A tryptophan in a loop near the end of the chain marks this site on a DUF501 domain-containing protein from Actinomycetota. Around it lie further loops and several helices, and facing it is a 67-residue minibinder.

Target: MPRSCARRDDLGWSSPASASSSSRESKRGTVLGIRSGGMEDEAVVARQLGRPPRAFRRVAVRCPYGRPAVSEQWPRDEAGAPFPTTFYITCPQLVAAISRLEAAGGVERWTQAVRDDPVLVESLERANEEQRRLRPELPGGIGGSTRSGSLKCLHAHAAFALARPGYELGERILAELDALWPDSRCCTA

Starting binder: MSEELSAFDKIMIKQMGIMSRETAVQWIVGRLYWNGEVPPEELEEAAEEYYDRLLRRYRELKAEAEQ

The predicted pose of the binder on its target:
Amino acid sequence: MPRSCARRDDLGWSSPASASSSSRESKRGTVLGIRSGGMEDEAVVARQLGRPPRAFRRVAVRCPYGRPAVSEQWPRDEAGAPFPTTFYITCPQLVAAISRLEAAGGVERWTQAVRDDPVLVESLERANEEQRRLRPELPGGIGGSTRSGSLKCLHAHAAFALARPGYELGERILAELDALWPDSRCCTA
Amino acid sequence: MSEELSAFDKIMIKQMGIMSRETAVQWIVGRLYWNGEVPPEELEEAAEEYYDRLLRRYRELKAEAEQ
């Protein structure tokens, strides 16, 4: 089997902690003696967001400095309520950079770009199908889109492209940024 | 042909100065897998070749910017 996204450290993915349900994120203030990447990662993500992450499952993407950048969410939160966002940007610099695109009219501009470009339409439809495959129990597309080519935000599409390289719309959004990451260590989160 | 950089290429090049080869190759493997253009047993070799092309392009762009 090829070593695609499953790097050698992913062998630790099946570590002892993955078999124990009591260590599963631990979303309840599990004792500090439990050492899994999920517990430390969740705490860092909470600092990045300024709040406990809802439905946090794991870090899907790390920045080049090793900090969380995109989290993956469970389809339902701890109360069983639906959580439709599969991939969520947690890096504050990246959130701010994309928010600046949105403030400059980026949602309307990219909505029009999708309408004008069959490549973007096809890529969005394919990504929405992957979103539904990941969350078969929940309806809807990336970012809560109700139809192909209608965007509600840019953050969800950028997050999806980081977690699933090859998503053209999200990649084009990211390519507009001057930089994805700072030249040196990002925030201390 | 005059090779325009894809959006993916641009994203990779923006990170090339701070991203390890190993990490970058894993991103490229994921992209090739997602697109389905490469048989699974060839993914790693194809991704290494892709990375070498991007690295060459990055070095060219960096050299041009320094002049």

All structures and outcomes here come from prediction, not from binding measurements. Each mutant is compared with the template, the best design up to that point. Residues numbered 43 or lower below are the binder's, and all others are the target's.

## Mutant 1

Q: What follows from W to L at position 34 and L to N at 43? W34, in helix 2, lies against R126, A127, E130 and R164 through G166, hydrogen bonding to R126 and G166. L43, in helix 3, has no lasting target contact.

A: The modelled interaction gets much weaker. L34 only grazes P165, and N43 stays clear. Leucine probably cannot cover the same surface as tryptophan.

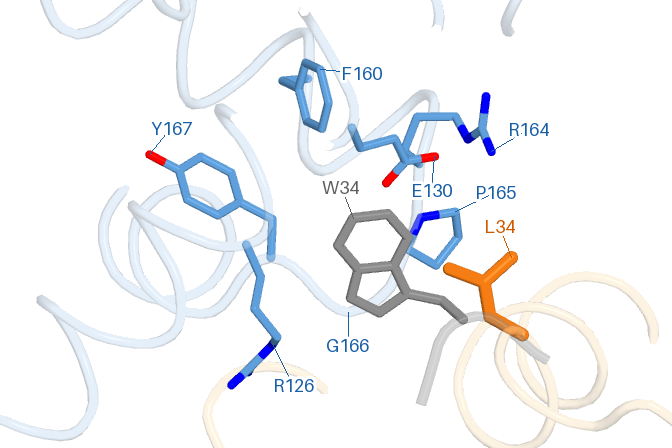
W to L at 34 near target R126, E130 and P165, with old side chains gray, new ones orange and target residues blue throughout the close-ups. Here and below, any dashes link polar atoms that lie close in one sampled model; a bond that most other predictions lack is treated as absent in the text.

## Mutant 2

Q: Loop residue I18 rests against P64, Y65 and W181. R31, in helix 2, touches P165 and G166 and forms a salt bridge with E171. What about I to F at 18 with R to L at 31?

A: A much weaker modelled interaction results, with no reliable placement of the binder. Extra bulk at 18 or lost charge at 31 could be responsible.

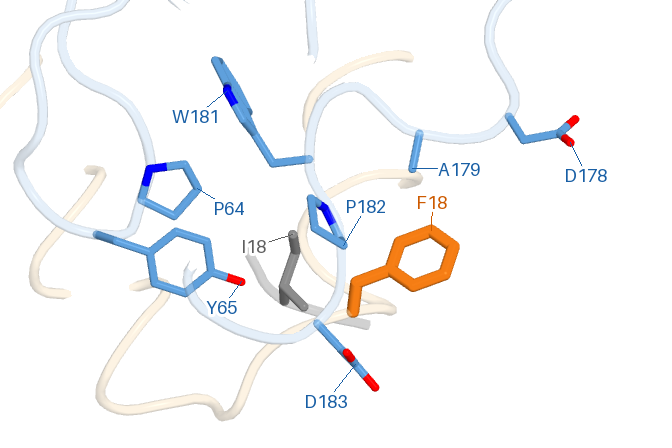
I to F at 18, beside target P64, Y65 and W181.

## Mutant 3

Q: Q26, in helix 2, makes no regular target contact, while W34 reaches from R126 to G166. How do Q to D at 26 and W to V at 34 fare?

A: The modelled interaction weakens sharply, and the pose is uncertain. Losing the large ring is the likelier cause.

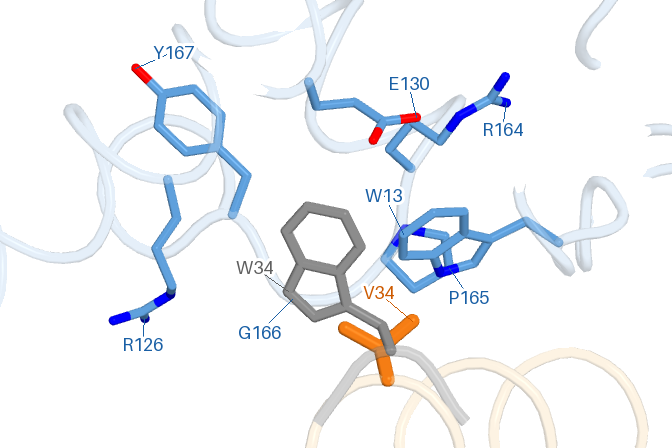
W to V at 34, near target R126, P165 and G166.

## Mutant 4

Q: I11, in helix 1, touches E171, L174, A175 and L180, and R31 pairs with E171. What happens with I to V at 11 and R to K at 31?

A: The modelled interaction gets stronger, and this mutant becomes the template. V11 keeps L174 and A175, while K31 touches only P165. W34 loses P165 and its hydrogen bond to G166. Both changes preserve chemical character, but the contacts do not explain the gain.

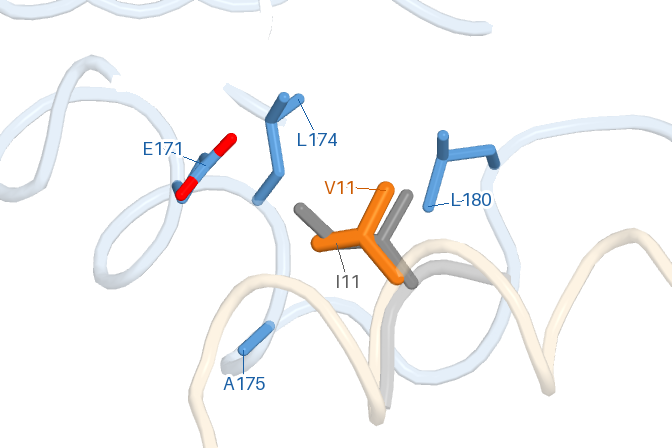
I to V at 11, with target E171, L174, A175 and L180.

## Mutant 5

Q: In helix 1, V11 meets L174 and A175, and Q15 touches L180 and hydrogen bonds to W181. What do V to A at 11 and Q to V at 15 do?

A: They leave the modelled interaction much weaker and the binder without a dependable position. Alanine may underfill the nonpolar patch, and valine's side chain cannot hydrogen bond.

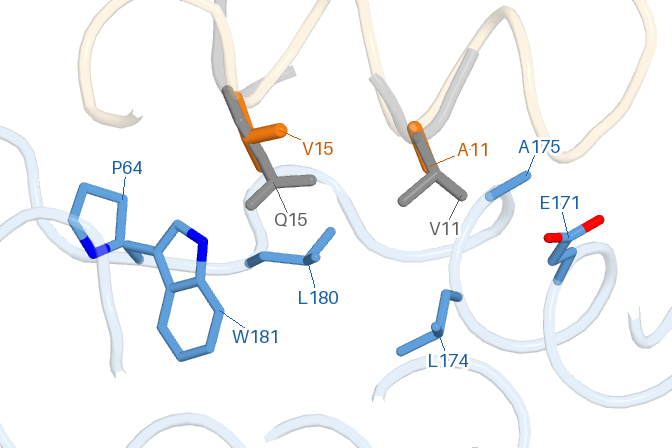
V to A at 11 and Q to V at 15, overlaid on the template's pose near target L174, A175 and W181.

## Mutant 6

Q: Suppose I goes to R at 18 and K to N at 31. I18 contacts P64, Y65 and W181, and K31 contacts P165. What results?

A: The modelled interaction is far weaker, with no trustworthy arrangement. A charge may suit those three rings poorly, and asparagine may be too short.

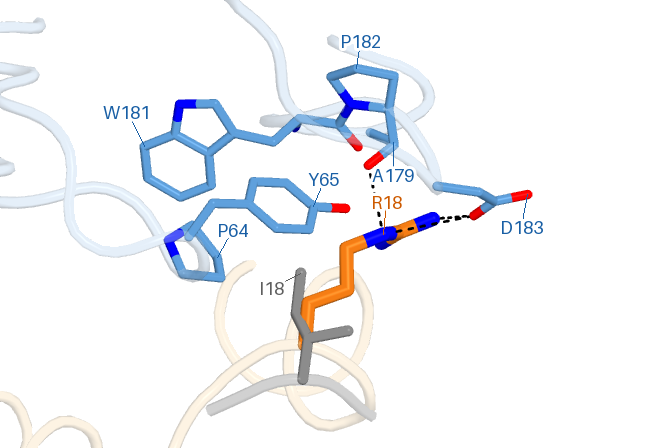
I to R at 18, near target P64, Y65 and W181.

## Mutant 7

Q: In helix 1, A7 touches E171 and R172, and F8 touches P165 and E171. What comes of A to P at 7 and F to H at 8?

A: Much weaker is the verdict on the modelled interaction. P7 keeps both neighbours, but H8 retains only E171. Proline may disturb the helix, and histidine offers a less hydrophobic ring.

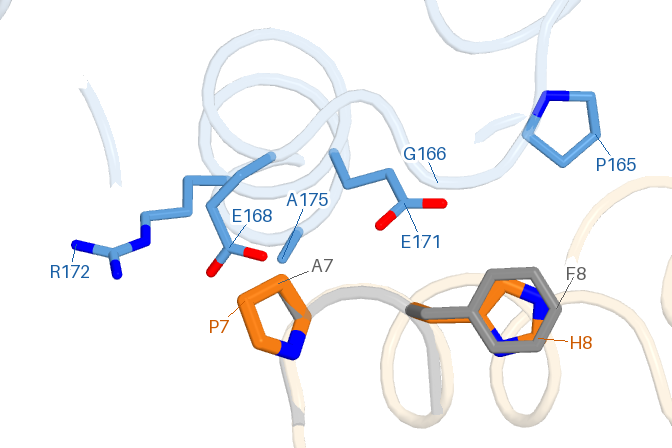
A to P at 7 and F to H at 8, by target P165, E171 and R172.

## Mutant 8

Q: With I18 against P64, Y65 and W181, and K31 against P165, what follows from I to T at 18 and K back to R at 31?

A: The modelled interaction gets far weaker. R31 regains G166 and the E171 salt bridge, and W34 regains P165. However, T18 leaves W181 and merely brushes P64, Y65, P182 and D183, suggesting that threonine is too small or polar here.

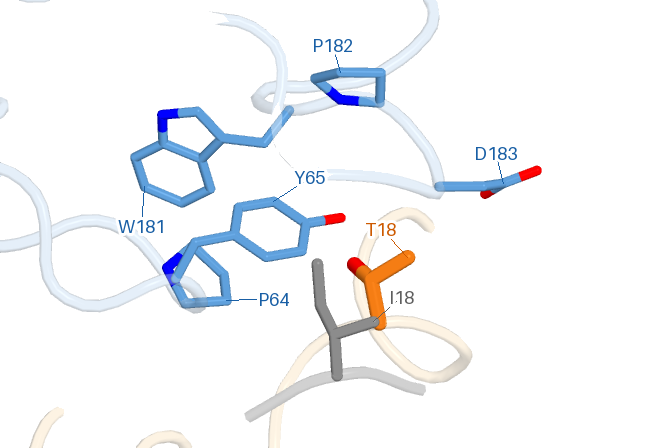
I to T at 18, with target P64, Y65, W181 and P182.

## Mutant 9

Q: A7 sits against E171 and R172. K14, also in helix 1, touches A175 and L180 and hydrogen bonds to the L177 backbone. How do A to Y at 7 and K to F at 14 fare?

A: The modelled interaction weakens greatly, and no convincing complex emerges. Tyrosine may crowd the target helix, while phenylalanine cannot replace lysine's hydrogen bond.

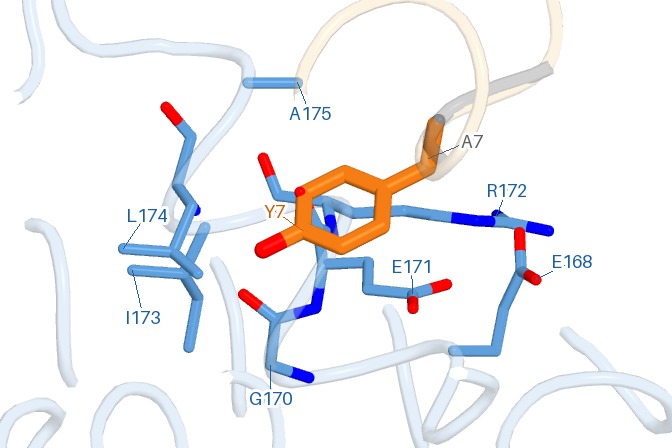
A to Y at 7, overlaid on the template's pose by target E171, R172 and A175.

## Mutant 10

Q: Q15 hydrogen bonds to W181, which I18 also touches. What about Q to M at 15 with I to R at 18?

A: This pair gives a much weaker modelled interaction and an unresolved pose. Both changes plausibly disrupt the fit around W181.

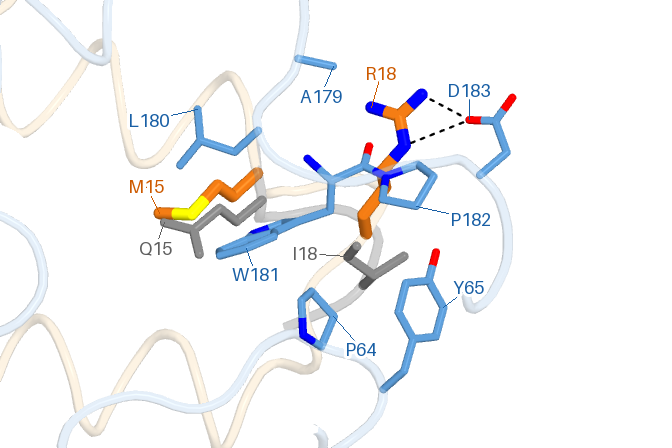
Q to M at 15 and I to R at 18, near target Y65, L180 and W181.

## Mutant 11

Q: In helix 2, A24 has no persistent target contact and W27 touches L162. What do A to L at 24 and W to R at 27 do?

A: The modelled interaction gets stronger, making this the new template. R27 touches L162 and P165 and hydrogen bonds to the backbones of A161 and L162. V11 gains L180 and M19 gains P64 and W181, while F8 loses P165 and Q15 loses its packing against W181. Arginine's bonds to backbone carbonyls may explain the gain, though L24, still off the target, could help indirectly.

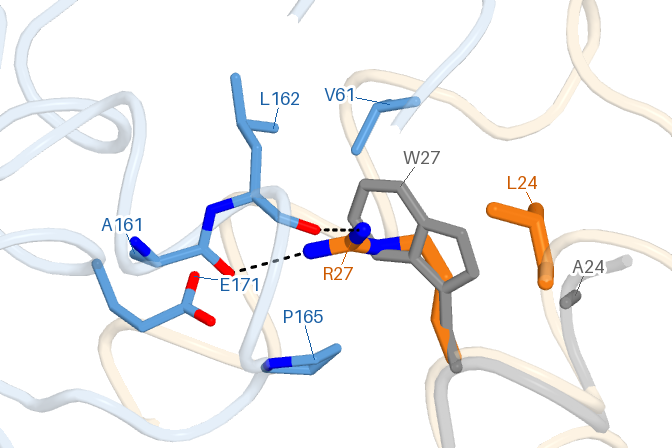
W to R at 27 and A to L at 24, with target A161, L162 and P165.

## Mutant 12

Q: W34 now touches R126, A127, G166 and Y167, and neighbouring N35 hydrogen bonds to R126. What follows from W to D at 34 and N to T at 35?

A: The modelled interaction becomes much weaker, leaving the binder's placement in doubt. Aspartate's possible attraction to R126 seems not to replace the ring.

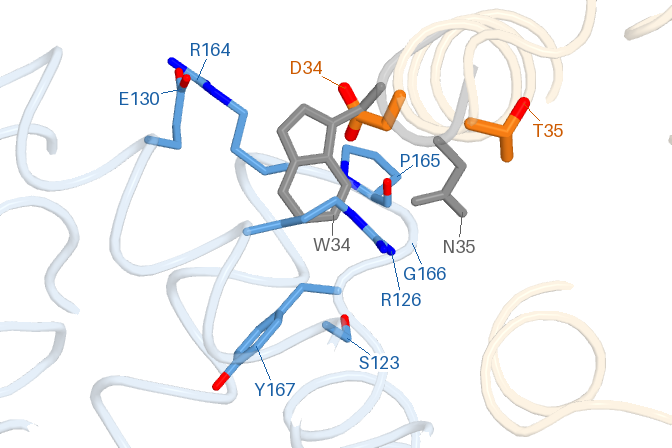
W to D at 34 and N to T at 35, overlaid on the template's pose near target R126, G166 and Y167.

## Mutant 13

Q: K14 hydrogen bonds to the A175 and L177 backbones, and N35 to R126. What happens with K to Y at 14 and N to F at 35?

A: A far weaker modelled interaction follows, without a credible binding mode. Losing lysine's backbone bonds may matter, as may the bulk of either ring.

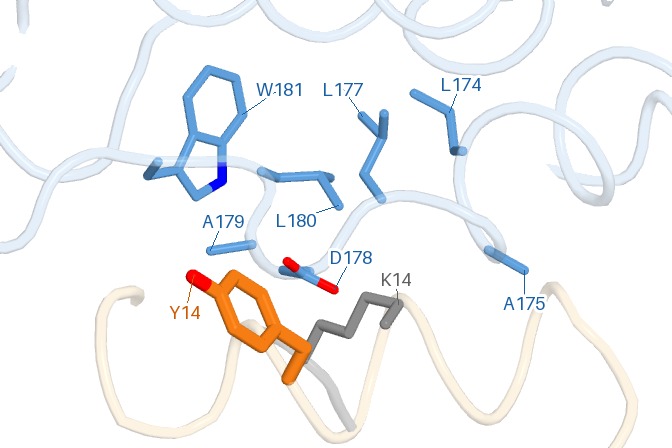
K to Y at 14, overlaid on the template's pose near target A175, L177 and L180.

## Mutant 14

Q: K10, in helix 1, touches A175, and N35 hydrogen bonds to R126. How do K to R at 10 and N to L at 35 fare?

A: The modelled interaction is essentially unchanged, so the template stays. R10 keeps A175, and L35 rests against R126 and G166. F8 gains P165 and W34 trades G166 for E130, while R27 loses its A161 bond. Gains and losses may cancel.

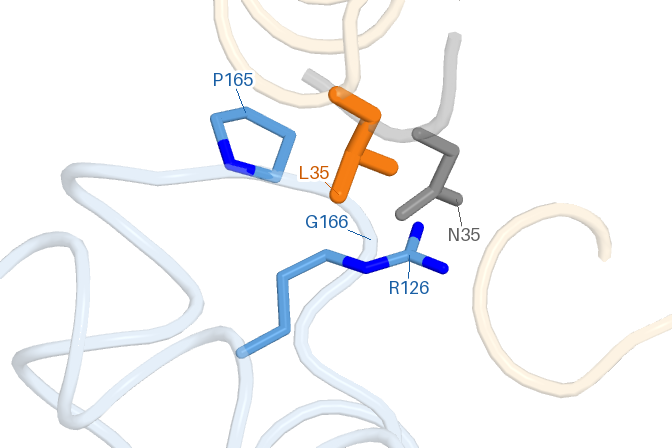
N to L at 35, with target R126, P165 and G166.

## Mutant 15

Q: R27 hydrogen bonds to A161 and L162, and W34 touches R126, A127, G166 and Y167. What comes of R back to W at 27 and W to Y at 34?

A: The modelled interaction gets much weaker. W27 touches only L162, Y34 just skims P165, and V11 loses L180, although K31 gains a salt bridge with E171. Alongside the lost backbone bonds, even tyrosine seems a poor substitute at 34.

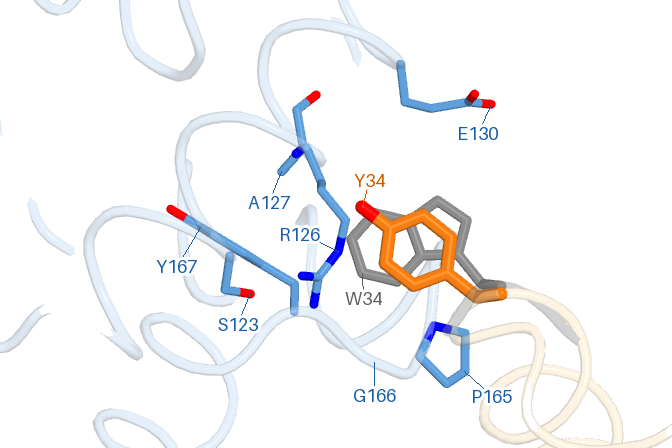
W to Y at 34, near target R126, P165 and Y167.

## What the target wants

The best design is mutant 11, carrying V11, L24, R27 and K31. Its modelled interaction is much stronger than the starting binder's, and its interface is predicted with confidence.

Final binder: MSEELSAFDKVMIKQMGIMSRETLVQRIVGKLYWNGEVPPEELEEAAEEYYDRLLRRYRELKAEAEQ

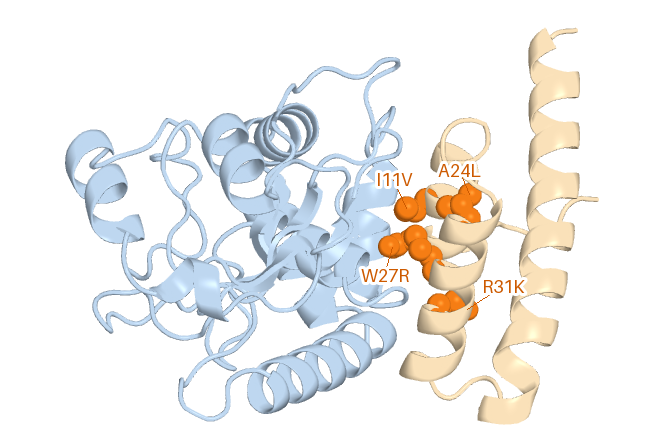
The final complex, with the target pale blue, the binder pale orange and side chains that differ from the start as orange spheres.

Because changes come in pairs, individual preferences remain inferences. Along helix 1, the predictions favor small A7 and aromatic F8 beside E171, a modest hydrophobe at 11 against L174 and A175, and hydrogen bonds from K14 to the target backbone and Q15 to W181. In the loop, they favor nonpolar I18 against P64, Y65 and W181, with M19 alongside. On helix 2, they favor R27 reaching the A161 and L162 backbones, K31 over P165, and tryptophan at 34 spanning R126 to Y167.

Positions 10 and 35 allow some latitude, and a salt bridge to E171 appears dispensable. The predictions discourage smaller side chains at 34, polar or aromatic replacements at 18, rings at 14, and proline or bulk at 7.